Editing a minibinder against a GAF domain protein

The target is a GAF domain-containing protein from Pseudomonadota, possibly a single domain of a longer chain.

Target sequence: MTVLRDTAREIAGADGIAVVLREGEFCHYVAEDAIRPLWQGRRFRLKECLSGWAILNARSAVVPNVDTDPRLPAAAYRATSMRSVVMTPIGAPVPVAALGAYWCAWVEPGADTVQRLQALADLATAALDRLQAKPPEQIAS

Starting design, a 91-residue minibinder: MSKKIKKKVKKLEKLIKELFKVQESDLKIKYIRIYKNKKGDYVLEIEFNDDGELEIEAKNKEELDFNLSSLIFVVKWLIKIQRIKKKRRKQ

Backbone model:
């Protein structure tokens, strides 16, 4: 827990960050940076996870207490040390991914925290658009 | 500009170069720079070898630091995403 990283986890003051990709009817937890393991590499049904909810609704989900929110698989979250989560969609107008921020304590993420995470998600959207831009092969003709 | 900011710019540049290698892309960074515009905002500018660019404004040094750290994080994840895509293409 004393390892400081140059990551969105550090910026958001979160204990964990995860990126989730939409893959058909599944959410694939493809990357994480957390003080304790989450579920990197795991797949969950889109309709059965919080990241899927955020993607399908194109809205952030703010969960101060994972034990009481019906949108997430309670057993999966109880298996972690995480107690609060904010899940923000990535991609517009139709989200293709989600960014999750996680805390080991019960926090009440305020508007400032959610806005910061949305700004991070917006940067991710812009980077997807620009850094995976088409090659300049069209110039060769 | 602080040592921390300069270090983050170098890290970002390294990561974007790695991303383009993993993507097998013809894109190259011309440079990354930070300057103040006439409004006093910081501008993080990345210019590419085509006419593509990525510009991110920040009102102050704290927001600039946030943007750099966020972009570093995003590029690391884009690299992981691209590696997953390559695995799927082989299947």
């Amino acid at each position: 827990m004393t390892v400081l990283r140059d990551t969105a986890r550090e910026i958001a003051g979160a204990d964990g960050i995860a990126v989730v990709l939409r893959e058909g009817e599944f959410c694939h937890y493809v990357a994480e940076d957390a003080i304790r393991p989450l579920w990197q590499g795991r797949r969950f049904r889109l309709k059965e996870c919080l990241s899927g909810w955020a993607i399908l609704n194109a809205r952030s989900a703010v969960v101060p207490n994972v034990d009481t929110d019906p949108r997430l698989p309670a057993a999966a979250y109880r298996a972690t040390s995480m107690r609060s989560v904010v899940m923000t969609p990535i991609g517009a107008p139709v989200p293709v991914a989600a960014l999750g921020a996680y805390w080991c304590a019960w926090v009440e993420p305020g508007a400032d925290t959610v806005q910061r995470l949305q700004a991070l998600a917006d940067l991710a959207t812009a980077a997807l658009d620009r850094l995976q831009a088409k090659p300049p092969e069209q110039i060769a003709s | 500009m602080s040592k921390k900011i300069k270090k983050k710019v170098k890290k970002l540049e390294k990561l974007i170069k790695e991303l383009f290698k993993v993507q097998e892309s013809d894109l190259k960074i011309k440079y990354i720079r930070i300057y103040k515009n006439k409004k006093g905002d910081y501008v993080l500018e990345i210019e590419f070898n085509d006419d593509g660019e990525l510009e991110i404004e920040a009102k102050n040094k704290e927001e600039l630091d946030f943007n750099l750290s966020s972009l570093i994080f995003v590029v690391k994840w884009l690299i992981k995403i691209q590696r997953i895509k390559k695995k799927r293409r082989k299947q």

All structures and outcomes here are computed by a model, and none is measured.

The binder lays its second helix across a largely nonpolar face of the target. Binder Phe66, Phe73, Val74 and Leu78 meet the target's helices, while Trp77, Ile81 and Ile84 rest on the target's strand residues Val19, Leu21 and Val30. Leu19 and Phe20 of the binder's first helix and Phe48 of its second strand gather around target Leu131. Binder Lys8 and Arg88 form salt bridges with target Asp6 and Glu23, respectively. Each candidate edits the working design, the best so far, and is compared with it.

The first candidate pairs W77Y with I81L in the second helix, where Trp77 lies on target Val19 and Ile81 on target Leu21 and Val30. The pair is predicted to diminish binding and is dropped. Tyr77 reaches target Val19 and Val30, Leu81 keeps only Leu21, and new salt bridges to target Glu10 come with a repulsion from binder Asp65. A smaller, more polar ring may cover the strands less well, but the two edits cannot be separated.

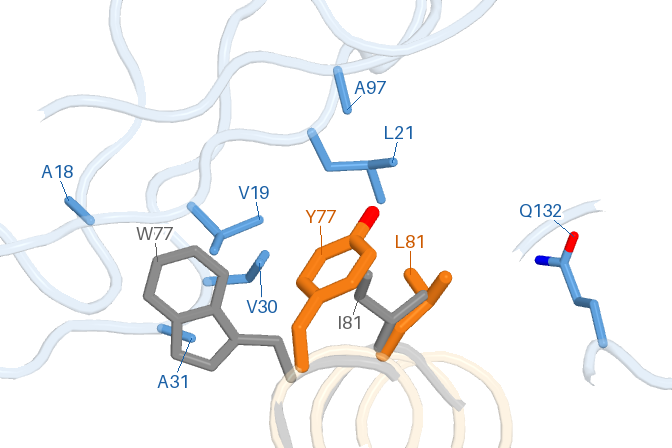
W77Y and I81L near target Val19, Leu21 and Val30, with old side chains in gray, new ones in orange and target residues in blue. These views use one predicted model apiece and draw its polar contacts as dashes; the discussion ignores those that don't recur across predictions.

S70M lengthens a serine of the same helix that only grazes target Ile11, Leu120 and Leu123. Predicted binding diminishes, so the serine stays. Met70 packs against target Leu120, but the binder shifts, and its Ser69 and Phe73 lose hold of target Ile11 and Ala8, respectively. There is probably too little room here for a long side chain.

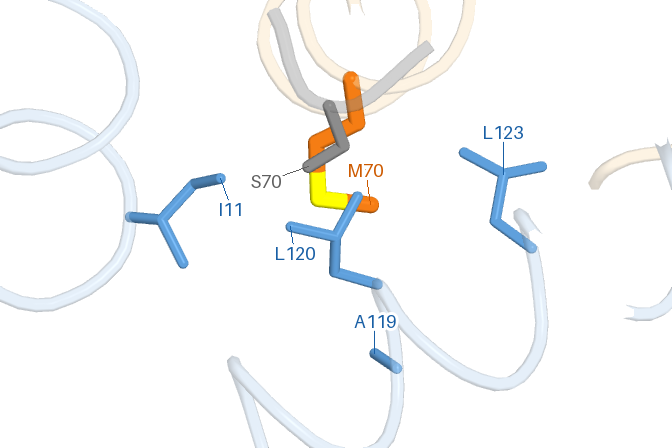
S70M among target Ile11, Ala119, Leu120 and Leu123.

Next come S69T and Q82E, also in the second helix. Ser69 sits against target Ile11, and Gln82 has only glancing contact with target Gln132. Together they are predicted to boost binding, and both enter the working design. Thr69 touches target Glu10 as well as Ile11, and Glu82 hydrogen-bonds to Gln132, although binder Phe73 leaves target Ala8. The added methyl group, the carboxylate's ability to accept a hydrogen bond, or both could be responsible.

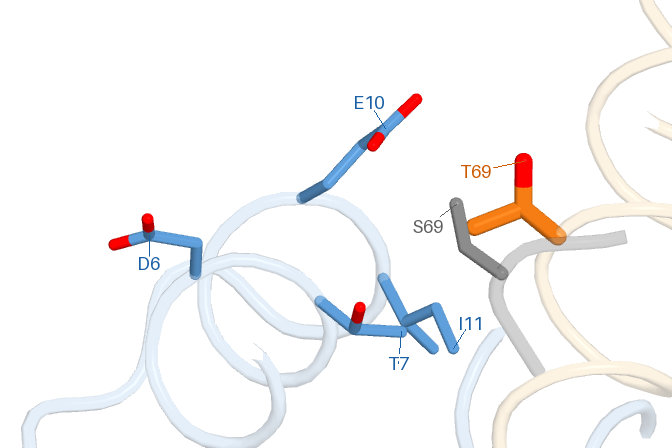
S69T beside target Asp6, Thr7, Glu10 and Ile11.

F20Y adds a hydroxyl to the first-helix ring that rests on target Leu131. The edit is predicted to diminish binding and is set aside. Tyr20 still meets Leu131, and binder Ile16 joins it, but binder Gln23 loses its hydrogen bond to that leucine's backbone. The hydroxyl may be hard to accommodate in this nonpolar cluster.

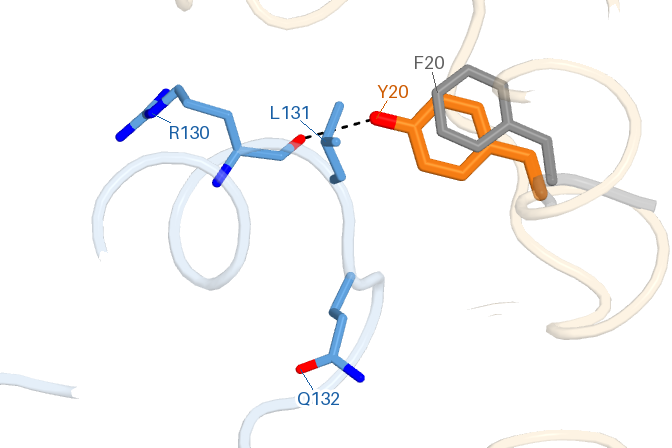
F20Y beside target Arg130, Leu131 and Gln132.

The following candidate combines L54I and S70A. Leu54, on the binder's third strand, contacts target Ala126, while Ser70 brushes target Ile11, Leu120 and Leu123. Binding is predicted to diminish sharply, and neither edit is kept. Ile54 trades Ala126 for target Arg130 and Leu131, and Ala70 is as lightly engaged as the serine. Altered branching at 54 or the missing hydroxyl at 70 might matter, but the contacts do not explain so large a loss.

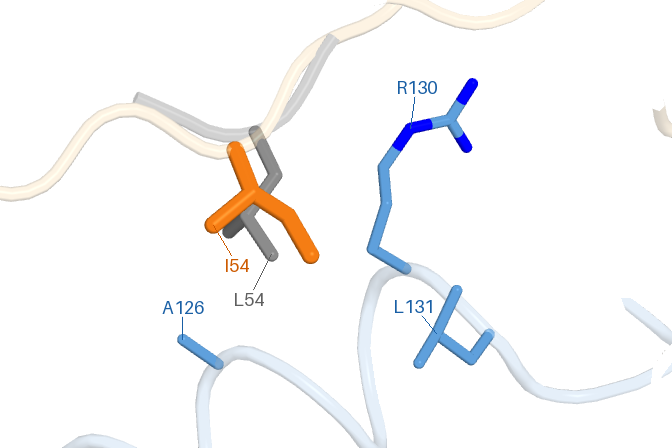
L54I near target Ala126, Arg130 and Leu131.

T69N and V74I return to the second helix, where Thr69 touches target Glu10 and Ile11 and Val74 touches target Ala124. The model predicts a boost in binding, and the working design takes both, with asparagine replacing the earlier threonine. Ile74 spans target Leu120, Leu123 and Ala124, whereas Asn69 only skims Ile11. Binder Phe73 regains target Ala8 and lets go of Thr7. Fuller nonpolar packing at 74 is a plausible cause, though that edit is not tested alone.

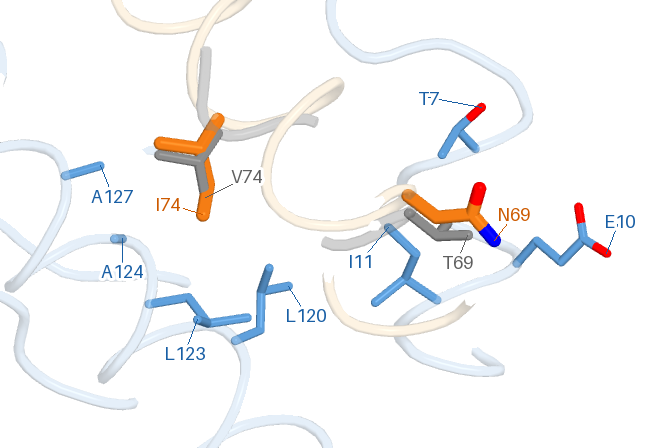
V74I and T69N with target Glu10, Ile11, Leu120, Leu123 and Ala124.

F20Y is tried again on this updated design, with Phe20 still against target Leu131. This time it is predicted to diminish binding greatly, and phenylalanine remains. Tyr20 keeps the same contact, so the contacts offer no explanation. Losses in both backgrounds do suggest that the site prefers a ring without a polar tip.

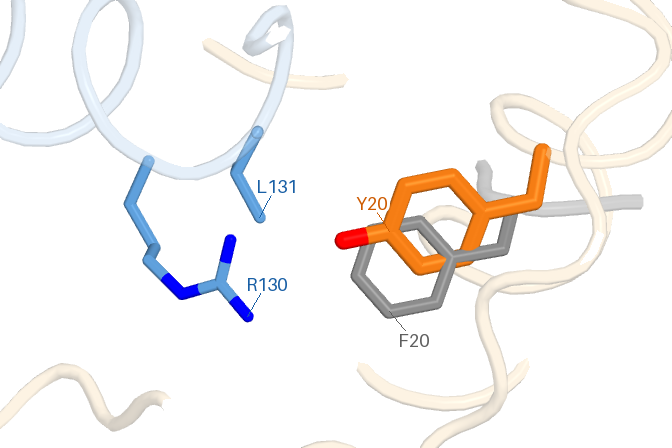
F20Y next to target Arg130 and Leu131.

F73H and I81V alter two more residues of the second helix. Phe73 lies against target Ala8 and Leu120, and Ile81 against target Leu21. Predicted binding diminishes steeply, and the candidate is discarded. His73 contacts target Thr7 instead, Val81 hardly reaches Leu21, the binder moves, and its Leu78 comes off target Leu131. A polar ring on a nonpolar patch and a shortened side chain over the strands could each weaken the helix's seating.

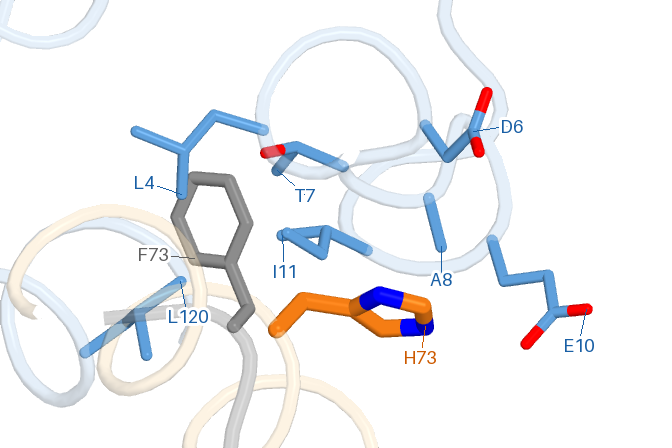
F73H near target Thr7, Ala8, Ile11 and Leu120.

F73V, on its own, replaces that same ring on target Ala8 and Leu120 with a small branched side chain. It is predicted to boost binding and joins the working design. Val73 fits against target Ala8 and Ile11, binder Trp77 gains Ala8, and binder Asn67 gains target Leu123. Removing bulk while staying nonpolar probably lets the neighboring residues settle closer to the target.

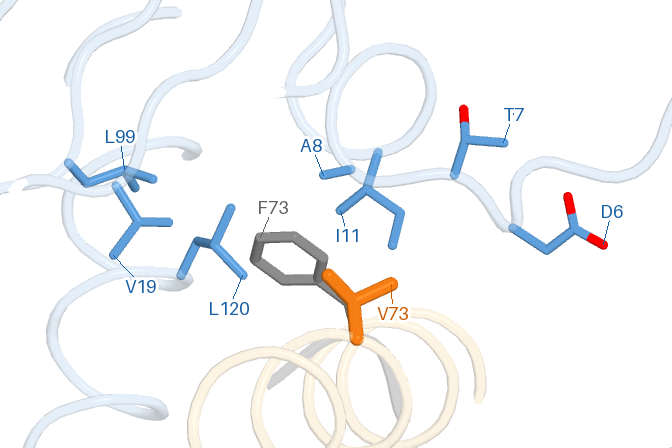
F73V among target Ala8, Ile11, Val19, Leu99 and Leu120.

G52L puts a side chain on a third-strand glycine that is only just in reach of target Arg130. Predicted binding is essentially unchanged, so the glycine is retained. Leu52 engages Arg130 no more closely, which suggests that the added bulk finds little target surface to cover.

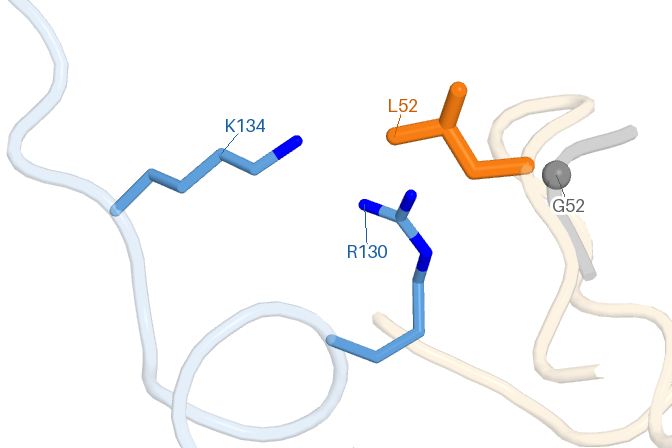
G52L near target Arg130 and Lys134.

F48Y changes the second-strand ring that packs against target Arg130 and Leu131. The prediction leaves binding about level, and the edit is not adopted. Tyr48 and binder Glu53 form hydrogen bonds with Arg130, the tyrosine to its backbone, while binder Leu27 and Leu54 gain target Gln132 and Leu131, respectively. However, binder Asp50 loses its salt bridge to Arg130, and binder Leu78 leaves Leu131. The gains and losses appear to cancel.

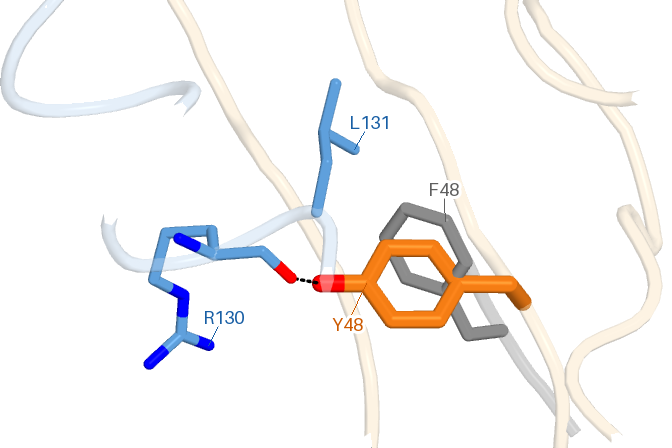
F48Y beside target Arg130 and Leu131.

S70I and V73Q sit a helical turn apart. Ser70 lightly touches target Ile11, Leu120 and Leu123, and Val73 rests on target Ala8 and Ile11. This candidate is predicted to diminish binding severely and goes no further. Ile70 packs against all the serine's neighbors, but Gln73 finds no stable partner. The binder is displaced, pulling its Phe66 off target Arg116 and Ala119 and its Asn69 off target Ile11. Crowding at 70 would echo S70M, though a polar amide at 73 may be just as costly.

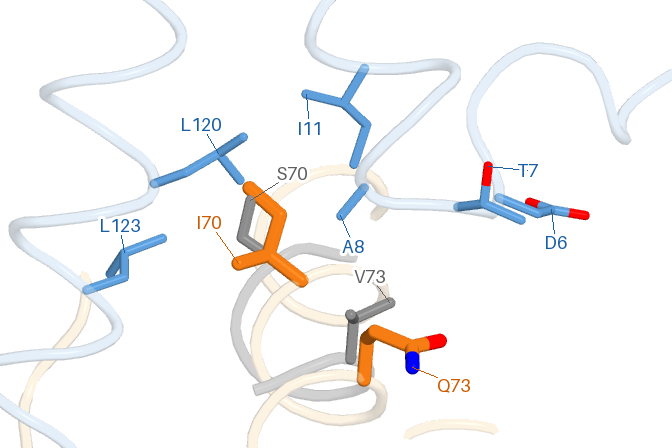
V73Q and S70I with target Ala8, Ile11, Leu120 and Leu123.

F66M and N69D fall early in the second helix. Phe66 covers target Ile11, Arg116, Ala119 and Leu120, and Asn69 now packs against Ile11. Binding is predicted to diminish, and the working design stands. Met66 gives up that whole patch for target Arg5, while Asp69 keeps Ile11 and forms a salt bridge with Arg5. The new charge pair seemingly cannot make up for the lost aromatic packing.

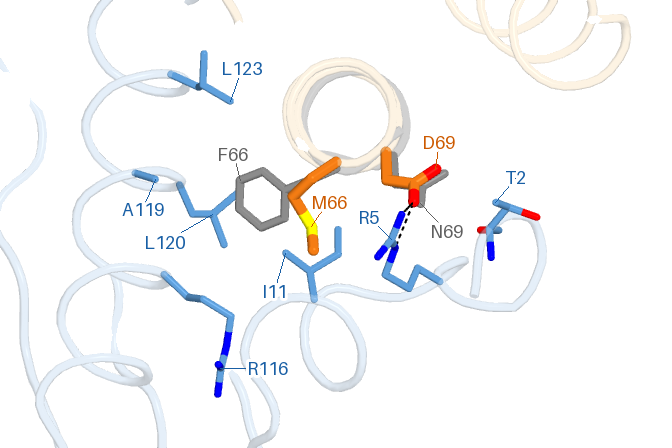
F66M and N69D with target Arg5, Ile11, Arg116, Ala119 and Leu120.

Another candidate couples N69D with Q23K. Asn69 lies on target Ile11, and Gln23, in the first helix, hydrogen-bonds to the backbone of target Leu131. Little change in binding is predicted, and neither edit is carried forward. Lys23 bonds to target Gln132 instead, binder Asp69 and Asp65 both pair with target Arg5, and binder Phe66 loses target Leu120. Exposed salt bridges often add little because water competes for the charges. The result also points toward F66M as the costlier edit in the previous candidate, without proving it.

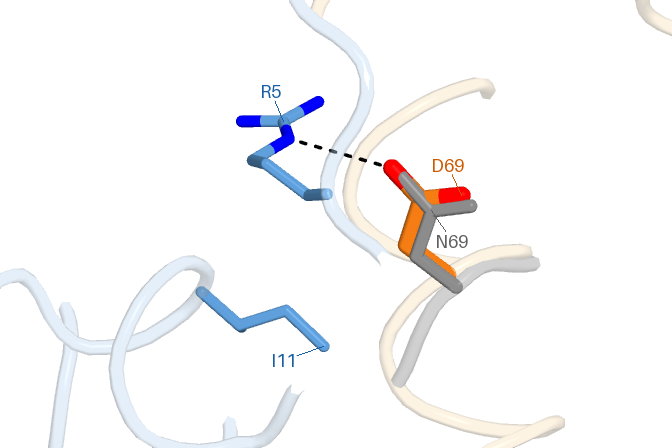
N69D beside target Arg5 and Ile11.

L78F enlarges a second-helix leucine that contacts target Ala127 and Leu131. Predicted binding holds roughly steady, so the leucine stays. Phe78 keeps these partners and adds target Leu128. The site seems to have room for a ring, but nothing much to gain from one.

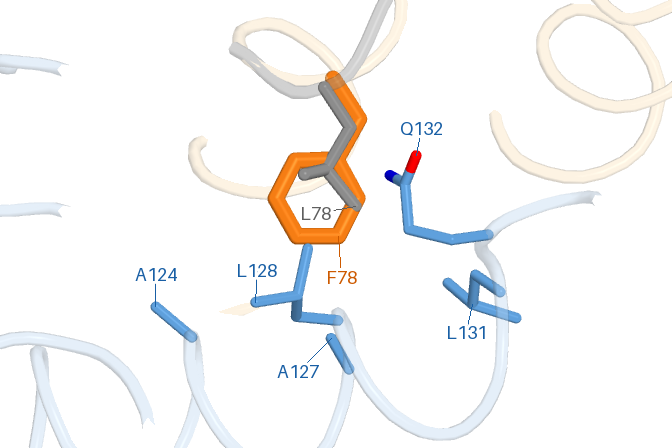
L78F among target Ala127, Leu128 and Leu131.

V73L extends the valine that sits on target Ala8 and Ile11. The longer side chain is predicted to diminish binding, and valine is kept. Leu73 touches the same residues, but binder Trp77 loses Ala8. As with phenylalanine, extra bulk here probably keeps the tryptophan from settling in.

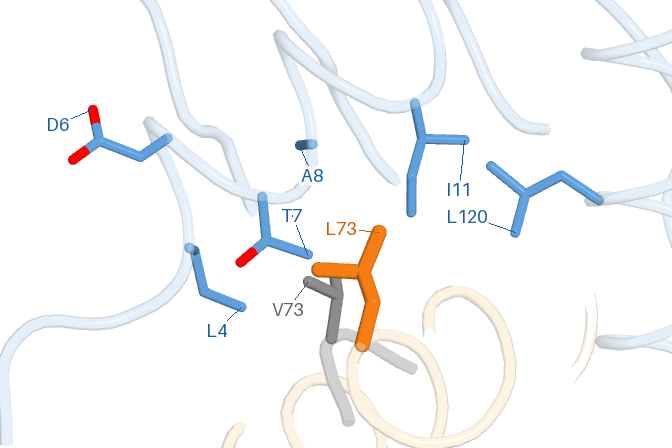
V73L near target Thr7, Ala8, Ile11 and Leu120.

The best design overall is the one reached with F73V. It differs from the start by S69N, F73V, V74I and Q82E, and it is predicted to bind far better, with a confidently modelled interface.

Final design: MSKKIKKKVKKLEKLIKELFKVQESDLKIKYIRIYKNKKGDYVLEIEFNDDGELEIEAKNKEELDFNLNSLIVIVKWLIKIERIKKKRRKQ

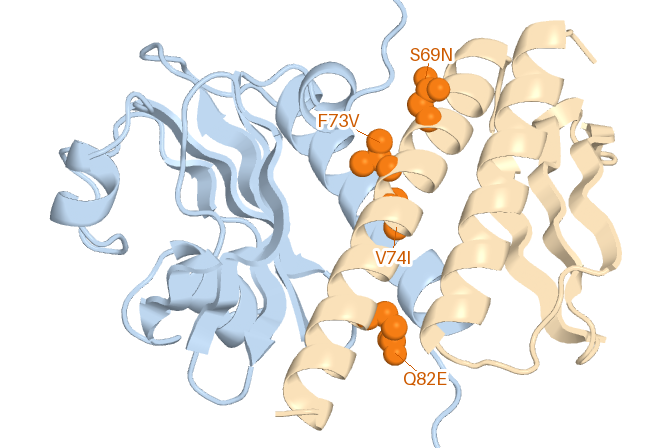
The final complex, with the target in pale blue, the binder in pale orange and side chains that differ from the start as orange spheres.

For this target, the predictions favor a closely fitted nonpolar face on the binder's second helix. In the final model, binder Phe66 covers target Ile11, Arg116, Ala119 and Leu120, and binder Trp77 lies on target Ala8, Ile17, Val19, Leu99 and Leu120. Between these large rings, position 73 does best with a compact valine and position 70 with its original serine. Isoleucine suits position 74, over target Leu120, Leu123 and Ala124, and position 81, over target Leu21 and Val30, though both were edited only in pairs. Position 78 accepts leucine or phenylalanine.

The predictions also favor keeping the nonpolar cluster around target Leu131, especially binder Phe20, with Leu54 nearby on target Ala126 and Arg130. At the rim, the final model has binder Gln23 bonded to the backbone of target Leu131, and binder Asp50 and Arg88 paired with target Arg130 and Glu23, while added salt bridges to target Arg5 bring no net predicted gain. The changes to avoid are a hydroxyl on the ring at 20, bulk at 70 or 73 and, on the weaker evidence of paired edits, polar side chains at 73 and smaller ones at 66, 77 or 81.